The target is a bacterial nucleotidyltransferase domain-containing protein, possibly a single domain of it: MKIHGATKTELNKILKRVIDAYQPEKIILFGSYAYGKPDSDSDLDLLIIKKTSDRFIDRWINIRQIVSDPKRSIPFDPIVLTPEEIEERLAMGDQFVEEIIKKGEVLYAA

The starting design is a helical minibinder of 78 residues: EEEILARALELMSKDRGKATRELLLEYAQEKAGIDEEKFNSAVSRLSAKGVSFDYIIDLFIRFVNGEISLEEFLRQVQ

In silico complex, binder last:
């Protein structure tokens, strides 16, 4: 993990809100902060794994509402997938999902 | 449904901003009947006055949900 200072503080706030309100199975950090070179414009990239029958877009909306914060300056745009969707994307050879699972950092596991 | 997921993942791997815009448009069309022209007009009023872009997106979602009026949304982003 390449997260320090104020960015770490904002990540911890997001994690607490998501864990408390959404109760996901797992949260994985990926992208620049996990295995790249983050800069001042880098997003916090989180894959949230949740067993749910909710539609993909409704999960995305819900997470954004849970973590909404007028004072947060760091961009945050979540991806919420079910365990079944993860397995399907991996079976299809989805390079993006594969990289997240292979190289991402697990921040929370229920 | 799976078509939306596959499209979003493809875009998120290449252009997160475009992914966000497409998801937001899809939601606005479905939830509030906002067509692409109205969506583009509303989004173009999102001035970058040092305000968190994430929060502006969250306000727009609240407007689409009917939680705040258009007037209230515009007041907060100006």
């Amino acid at each position: 993990m390449k997260i320090h200072g104020a960015t770490k503080t904002e990540l911890n706030k997001i994690l607490k809100r998501v864990i408390d309100a959404y109760q996901p199975e797992k949260i994985i950090l990926f992208g620049s902060y996990a295995y790249g070179k983050p800069d001042s414009d880098s997003d916090l990239d989180l894959l949230i794994i949740k067993k749910t029958s909710d539609r993909f877009i409704d999960r995305w909306i819900n997470i954004r509402q849970i973590v909404s914060d007028p004072k947060r300056s760091i961009p945050f745009d979540p991806i919420v997938l079910t365990p079944e969707e993860i397995e399907e994307r991996l079976a299809m050879g989805d390079q993006f999902v594969e990289e997240i699972i292979k190289k991402g950092e697990v921040l929370y596991a229920a | 449904e799976e078509e939306i997921l596959a499209r979003a993942l493809e875009l998120m791997s290449k252009d997160r901003g475009k992914a966000t815009r497409e998801l937001l448009l899809e939601y606005a069309q479905e939830k509030a009947g906002i067509d692409e022209e109205k969506f583009n007009s509303a989004v173009s009023r999102l001035s970058a006055k040092g305000v968190s872009f994430d929060y502006i997106i969250d306000l727009f979602i609240r407007f689409v949900n009917g939680e705040i009026s258009l007037e209230e949304f515009l007041r907060q982003v100006q």

The site combines hydrophobic surface with charged patches. Binder helix 1 lies against target F56, I79, L81 and F96. Helix 2 covers target I57 and W60 and reaches the acidic loop residues D45 and D77, while helix 4 brings two aspartates to target R64. All structures here are models, and the effects on binding are estimated from them without any experimental test. Each step edits the best design so far, which we call the template.

Step 1, L5W/R16K/Y27L, is predicted to weaken binding greatly. In the template, binder L5 rests on target F56, L81 and E85, binder R16 pairs with target D45, and binder Y27 covers target I57 and I61. The variant cannot be placed reliably, so we cannot tell which disturbance matters most.

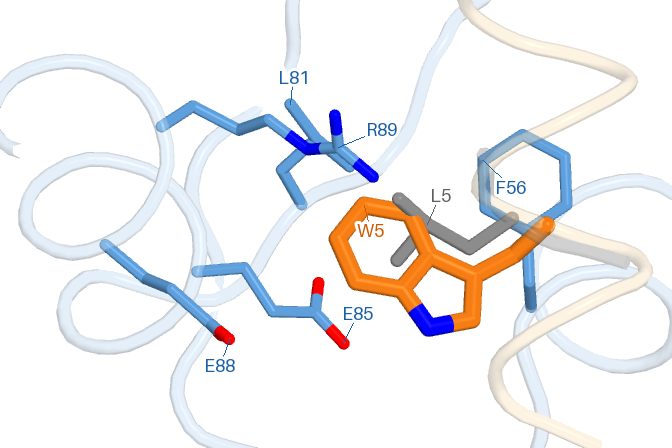
Binder L5W beside target F56, L81 and E85, with the old side chain gray, the new one orange and the target residues blue. In every panel, a dashed line is a polar contact in that particular model; the discussion ignores those that don't recur across predictions.

Step 2, L9V/E26L, is inferior by the score. Binder L9 spans target I79, R89 and F96, whereas valine reaches only F96. Binder position 26 touches target I57 with either side chain, and binder S52 loses its hydrogen bond to the target R72 backbone. The shorter reach at position 9 is a plausible cause, though it is not tested alone.

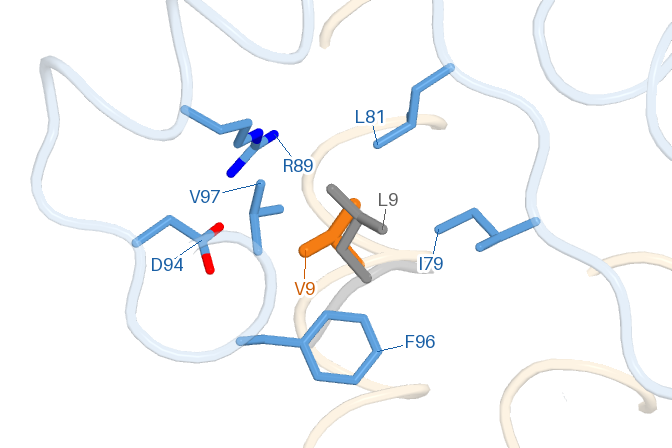
Binder L9V among target I79, L81, R89 and F96.

In step 3, R16N/Y27L/I57E is far inferior by the score, and the model gives no dependable binding mode. Asparagine cannot reproduce the salt bridge from binder R16 to target D45, and leucine removes the ring that lay on target I57 and I61. A glutamate at binder position 57 might seem to suit nearby target R64, but nothing shows that pair forming.

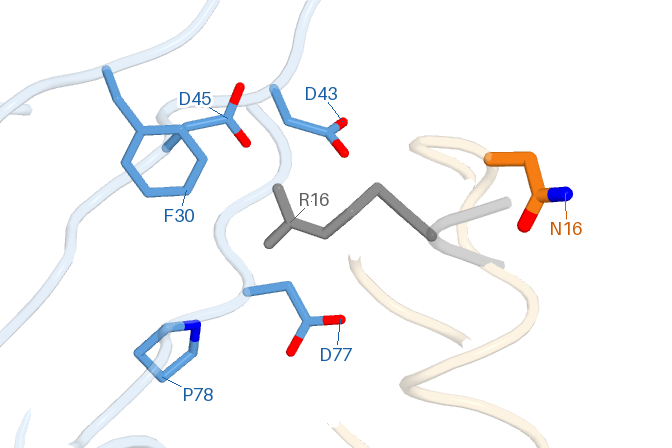
Binder R16N laid onto the template's pose, near target F30, D45 and D77.

Step 4 makes the single edit I57L, which is predicted to weaken binding. Both binder side chains lie against target R64, so the contacts do not explain the difference. Isoleucine's branching may simply fit this space better.

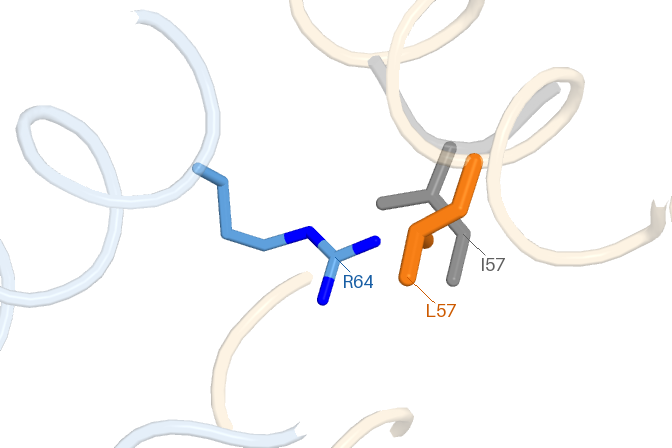
Binder I57L next to target R64.

With S13M/E30I in step 5, predicted binding weakens sharply. Binder S13 sits against target F96, where methionine may be too large, and isoleucine cannot keep the salt bridge from binder E30 to target R55. Either could matter, but the variant's placement is too uncertain to say.

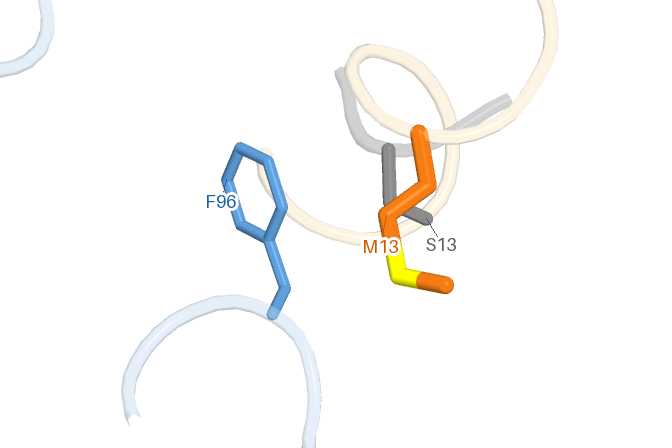
Binder S13M next to target F96.

Step 6, E1D/R16Y/I61E, is far inferior by the score and yields no trustworthy complex. It shortens binder E1, which lay on target R55, and removes the positive charge facing target D45. It also puts a carboxylate where binder I61 met target I61, R64 and Q65, and partly burying that charge could be costly.

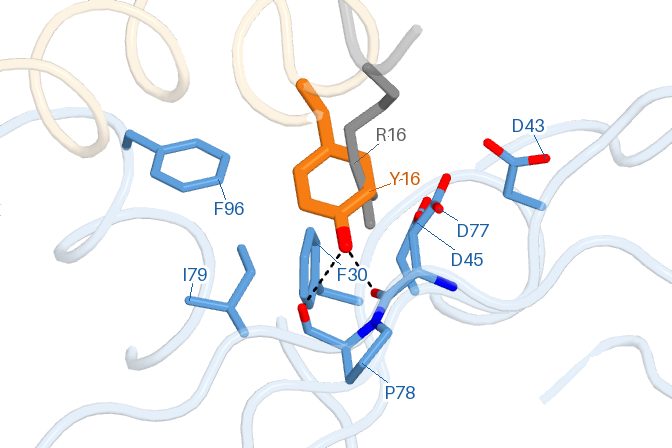
Binder R16Y among target F30, D45, D77 and I79.

For step 7, Y27H/E30P/D58P, the prediction is much weaker binding, again without a reliable structure. The template's salt bridges from binder E30 to target R55 and from binder D58 to target R64 can no longer form, and binder position 27 gets a smaller, more polar ring. Both prolines fall in helices, so the fold itself may suffer.

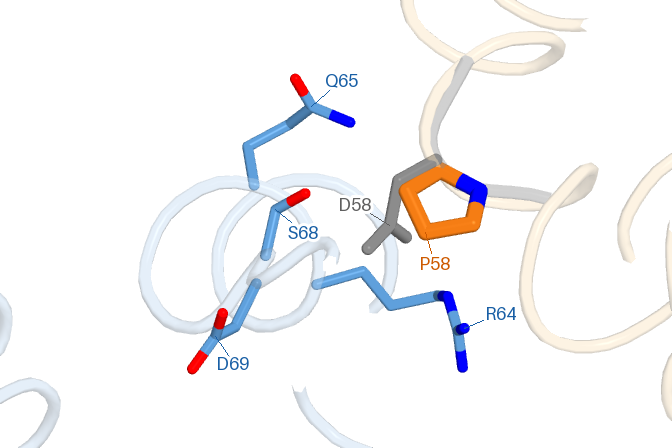
Binder D58P laid onto the template's pose, near target R64, Q65 and S68.

Step 8, T20S, is predicted to strengthen binding and replaces the starting design as the template. The serine still touches target W60 but lacks threonine's hydrogen bond to target D77, and binder S52 lets go of the target R72 backbone. Meanwhile binder I57 gains contact with target W60. Removing a methyl group may let the helices settle around the tryptophan, outweighing the lost hydrogen bonds.

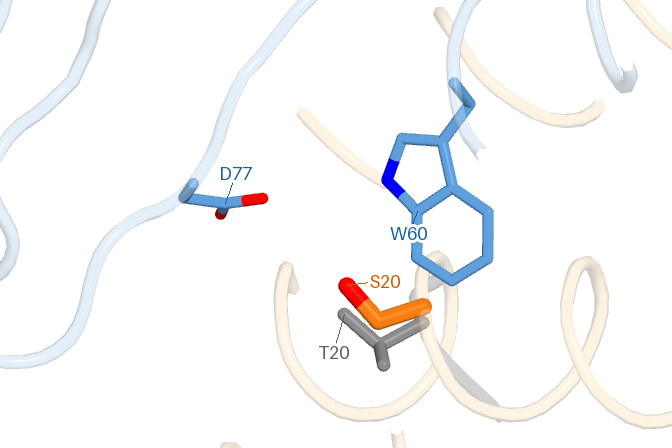
Binder T20S beside target W60 and D77.

Step 9, L23F/L24A, is inferior by the score. Phenylalanine meets the same target residues as binder L23, namely F56, I57 and W60, while alanine at position 24 only grazes W60. Binder S20 gains a hydrogen bond to target D77, but binder E26 leaves target I57. Thinner cover over the tryptophan is one reasonable explanation.

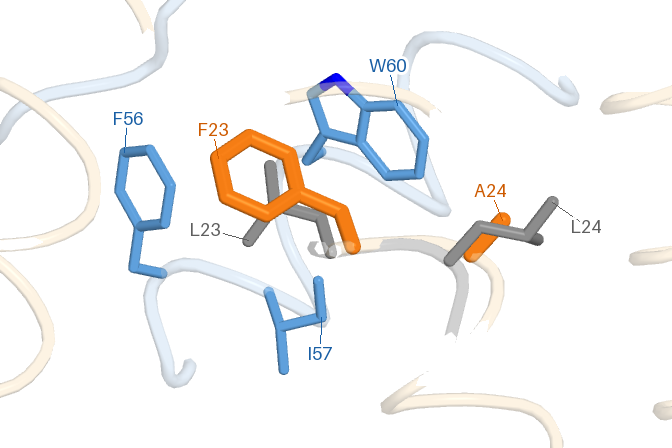
Binder L23F/L24A beside target F56, I57 and W60.

In step 10, M12A/S13G/I57L is predicted to weaken binding by a large margin. Binder position 12 loses target I79, position 13 almost loses target F96, and position 57 loses target W60. New contacts from binder S20 to target D77 and binder D54 to target P75 apparently do not compensate. I57L was already unfavorable alone, and glycine may also loosen helix 1.

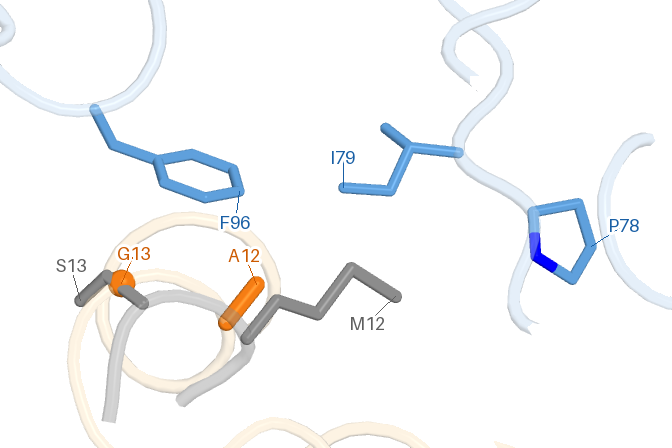
Binder M12A/S13G near target P78, I79 and F96.

Step 11, L5M/M12A/G17R, is superior by the score, and all three edits are carried forward. Binder M5 keeps leucine's partners, target F56, L81 and E85, while binder A12 again gives up target I79. Binder L9 now reaches target L81, binder Y27 picks up target I57, and binder S20 trades target W60 for a hydrogen bond to D77. Binder R17 has no persistent partner here, though arginine suits a helix better than glycine. Repacking and helix stability could both contribute.

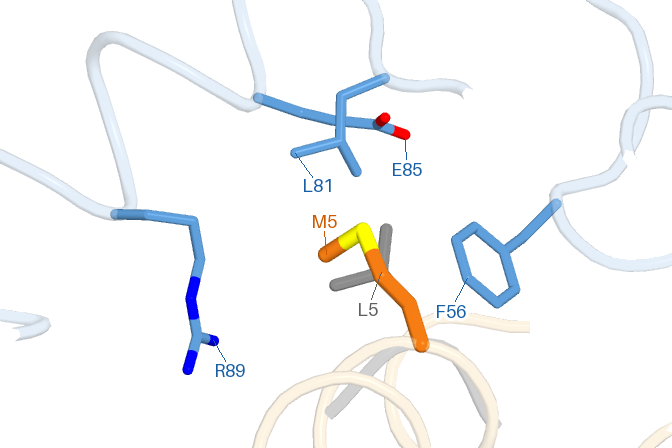
Binder L5M among target F56, L81, E85 and R89.

Step 12, R16K/L24Y, is far inferior by the score. In this template, binder R16 forms salt bridges with both target D45 and D77, whereas lysine keeps only the one to D45. Binder Y24 stays on target W60, and binder D58 gains contact with target S68. Arginine's broad guanidinium group probably spans the two acids better, although the bulkier tyrosine may share the blame.

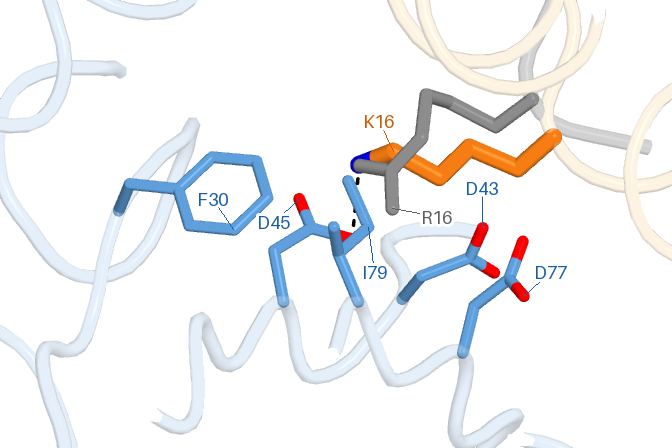
Binder R16K among target F30, D43, D45 and D77.

Step 13, S13A, leaves predicted binding essentially unchanged, so the template stands. Either small side chain rests on target F96, suggesting that the serine hydroxyl adds little.

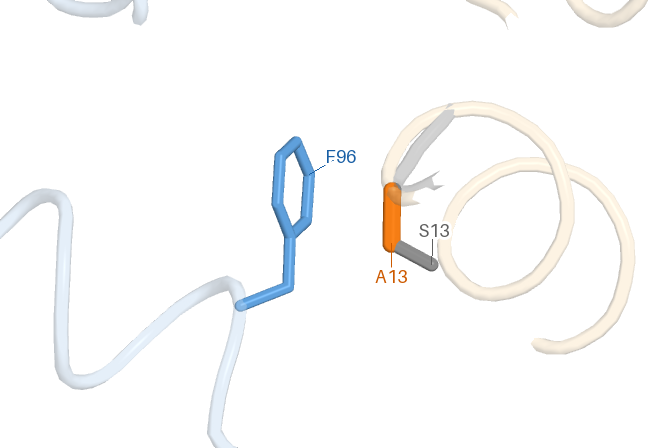
Binder S13A next to target F96.

Step 14, S41D, is about level by the score and is not kept. This position on binder helix 3 makes no lasting target contact with either residue. Elsewhere, binder R17 gains a hydrogen bond to the backbone of target D41, without evident benefit.

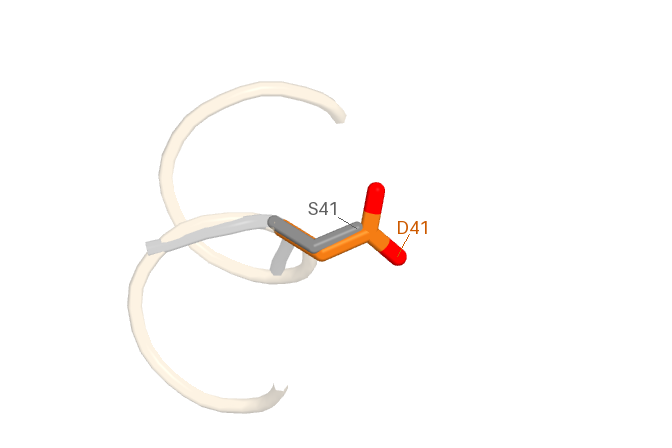
Binder S41D, with no target residue close enough to be drawn.

In step 15, E1S/S13A is predicted to strengthen binding, and the pair enters the template. Binder E1 touched target R55 and F56 and hydrogen-bonded to the F56 backbone, but it also sat near the like charge of target E85. Serine merely brushes F56. Binder A13 stays on target F96, and binder R17 bonds to the target D41 backbone. Since S13A alone was neutral, E1S or the combination is implicated, perhaps through relief of charge repulsion.

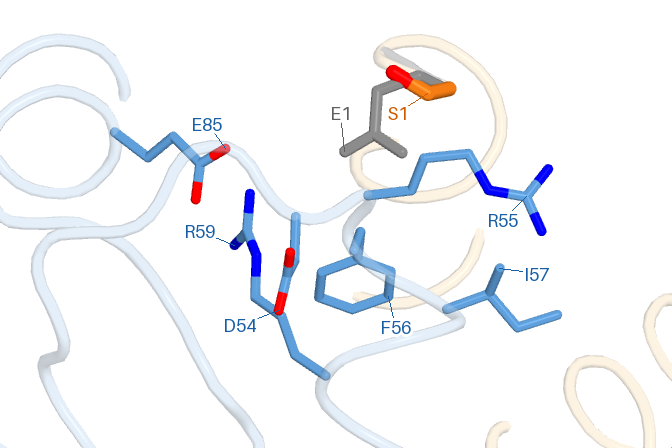
Binder E1S near target R55, F56 and E85.

Step 16 applies S41D to the new template, with no appreciable change in predicted binding. The aspartate still finds no partner on the target and is again left out.

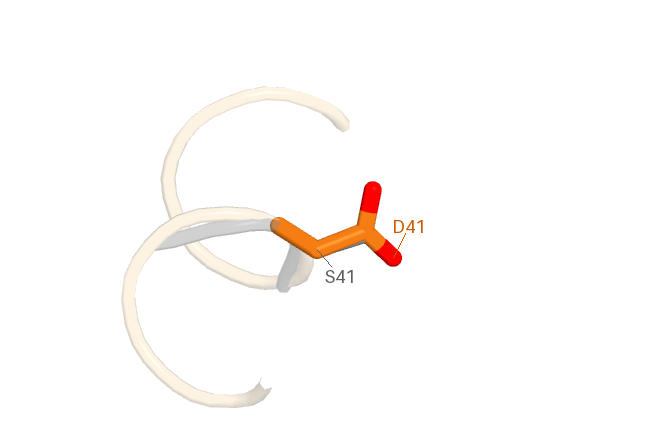
Binder S41D, without any target residue in drawing range.

Step 17, Q29K/V51R/F53H, is superior by the score and becomes the template. Binder F53 had no consistent target contact, but histidine hydrogen-bonds to target D77. Binder R17 also settles against target D43 and P75, while binder D54 loses a backbone hydrogen bond to target R64. Binder K29 and R51 make no stable target contacts. The histidine bond is an attractive explanation, but the three edits are not separated.

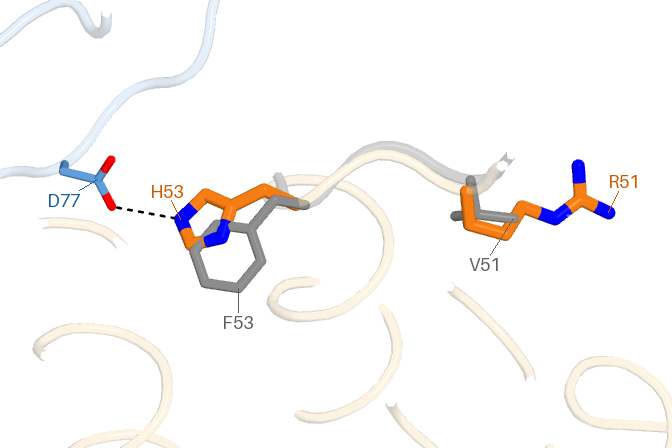
Binder F53H/V51R shown with target D77.

Step 18, R17H/S20N/E30D, is predicted to weaken binding. By now binder R17 forms salt bridges with target D41 and D43, whereas histidine scarcely reaches D43. Binder N20 keeps the bond to target D77 and adds contact with W60, and binder D30 still pairs with target R55. However, binder H53 loses its bond to D77, and binder R16 sits less closely on target D45. The losses point toward a poorer fit along the acidic loops.

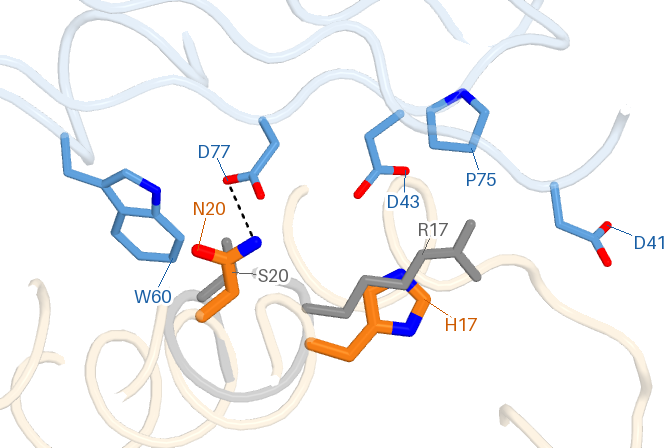
Binder R17H/S20N near target D41, D43, W60 and D77.

Step 19, A13G/R17G/E26S, is inferior by the score. Binder G17 abandons target D41, D43 and P75, and binder G13 hardly meets target F96. Binder position 26 is marginal to target I57 either way. Binder R16 and H53 suffer the same losses as in step 18, suggesting that R17 helps organize this polar region, and the glycines may also destabilize their helices.

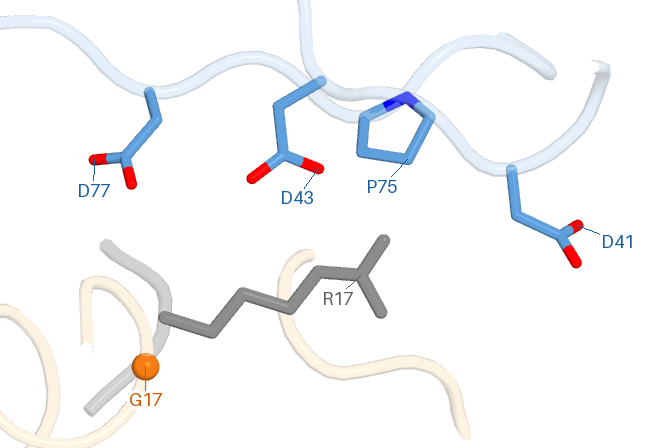
Binder R17G near target D41, D43, P75 and D77.

The best design is the one from step 17, carrying E1S/L5M/M12A/S13A/G17R/T20S/Q29K/V51R/F53H. It is far superior to the starting design by the score, and its interface is modeled with confidence.

Its sequence is: SEEIMARALELAAKDRRKASRELLLEYAKEKAGIDEEKFNSAVSRLSAKGRSHDYIIDLFIRFVNGEISLEEFLRQVQ

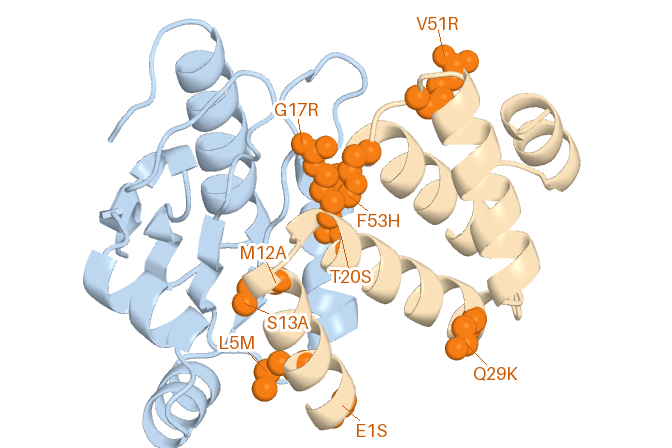
The whole final complex, with the target pale blue, the binder pale orange and the side chains that differ from the start as orange spheres.

The predictions favor a binder that covers the target's hydrophobic surface with closely fitted side chains. On helix 1, that means methionine at position 5 against target F56 and L81, leucine at 9 reaching target I79 and F96, and small residues at 12 and 13, where alanine serves. Binder L23, L24 and I57 surround target W60, with serine preferred to threonine at binder position 20, while binder Y27 and I61 cover target I61.

Around this core, the favored design matches charges. Binder R16 and R17 face target D45, D41 and D43, and binder S20 and H53 hydrogen-bond to target D77. Binder E30 pairs with target R55, and binder D54 and D58 with target R64. Every variant replacing binder R16 or Y27 fares far worse, though always alongside other edits. The predictions also argue against leucine at binder position 57 and, less directly, against shortening binder L9, L24 or R17, keeping an N-terminal acid near target E85, or putting glycine or proline into the contact helices.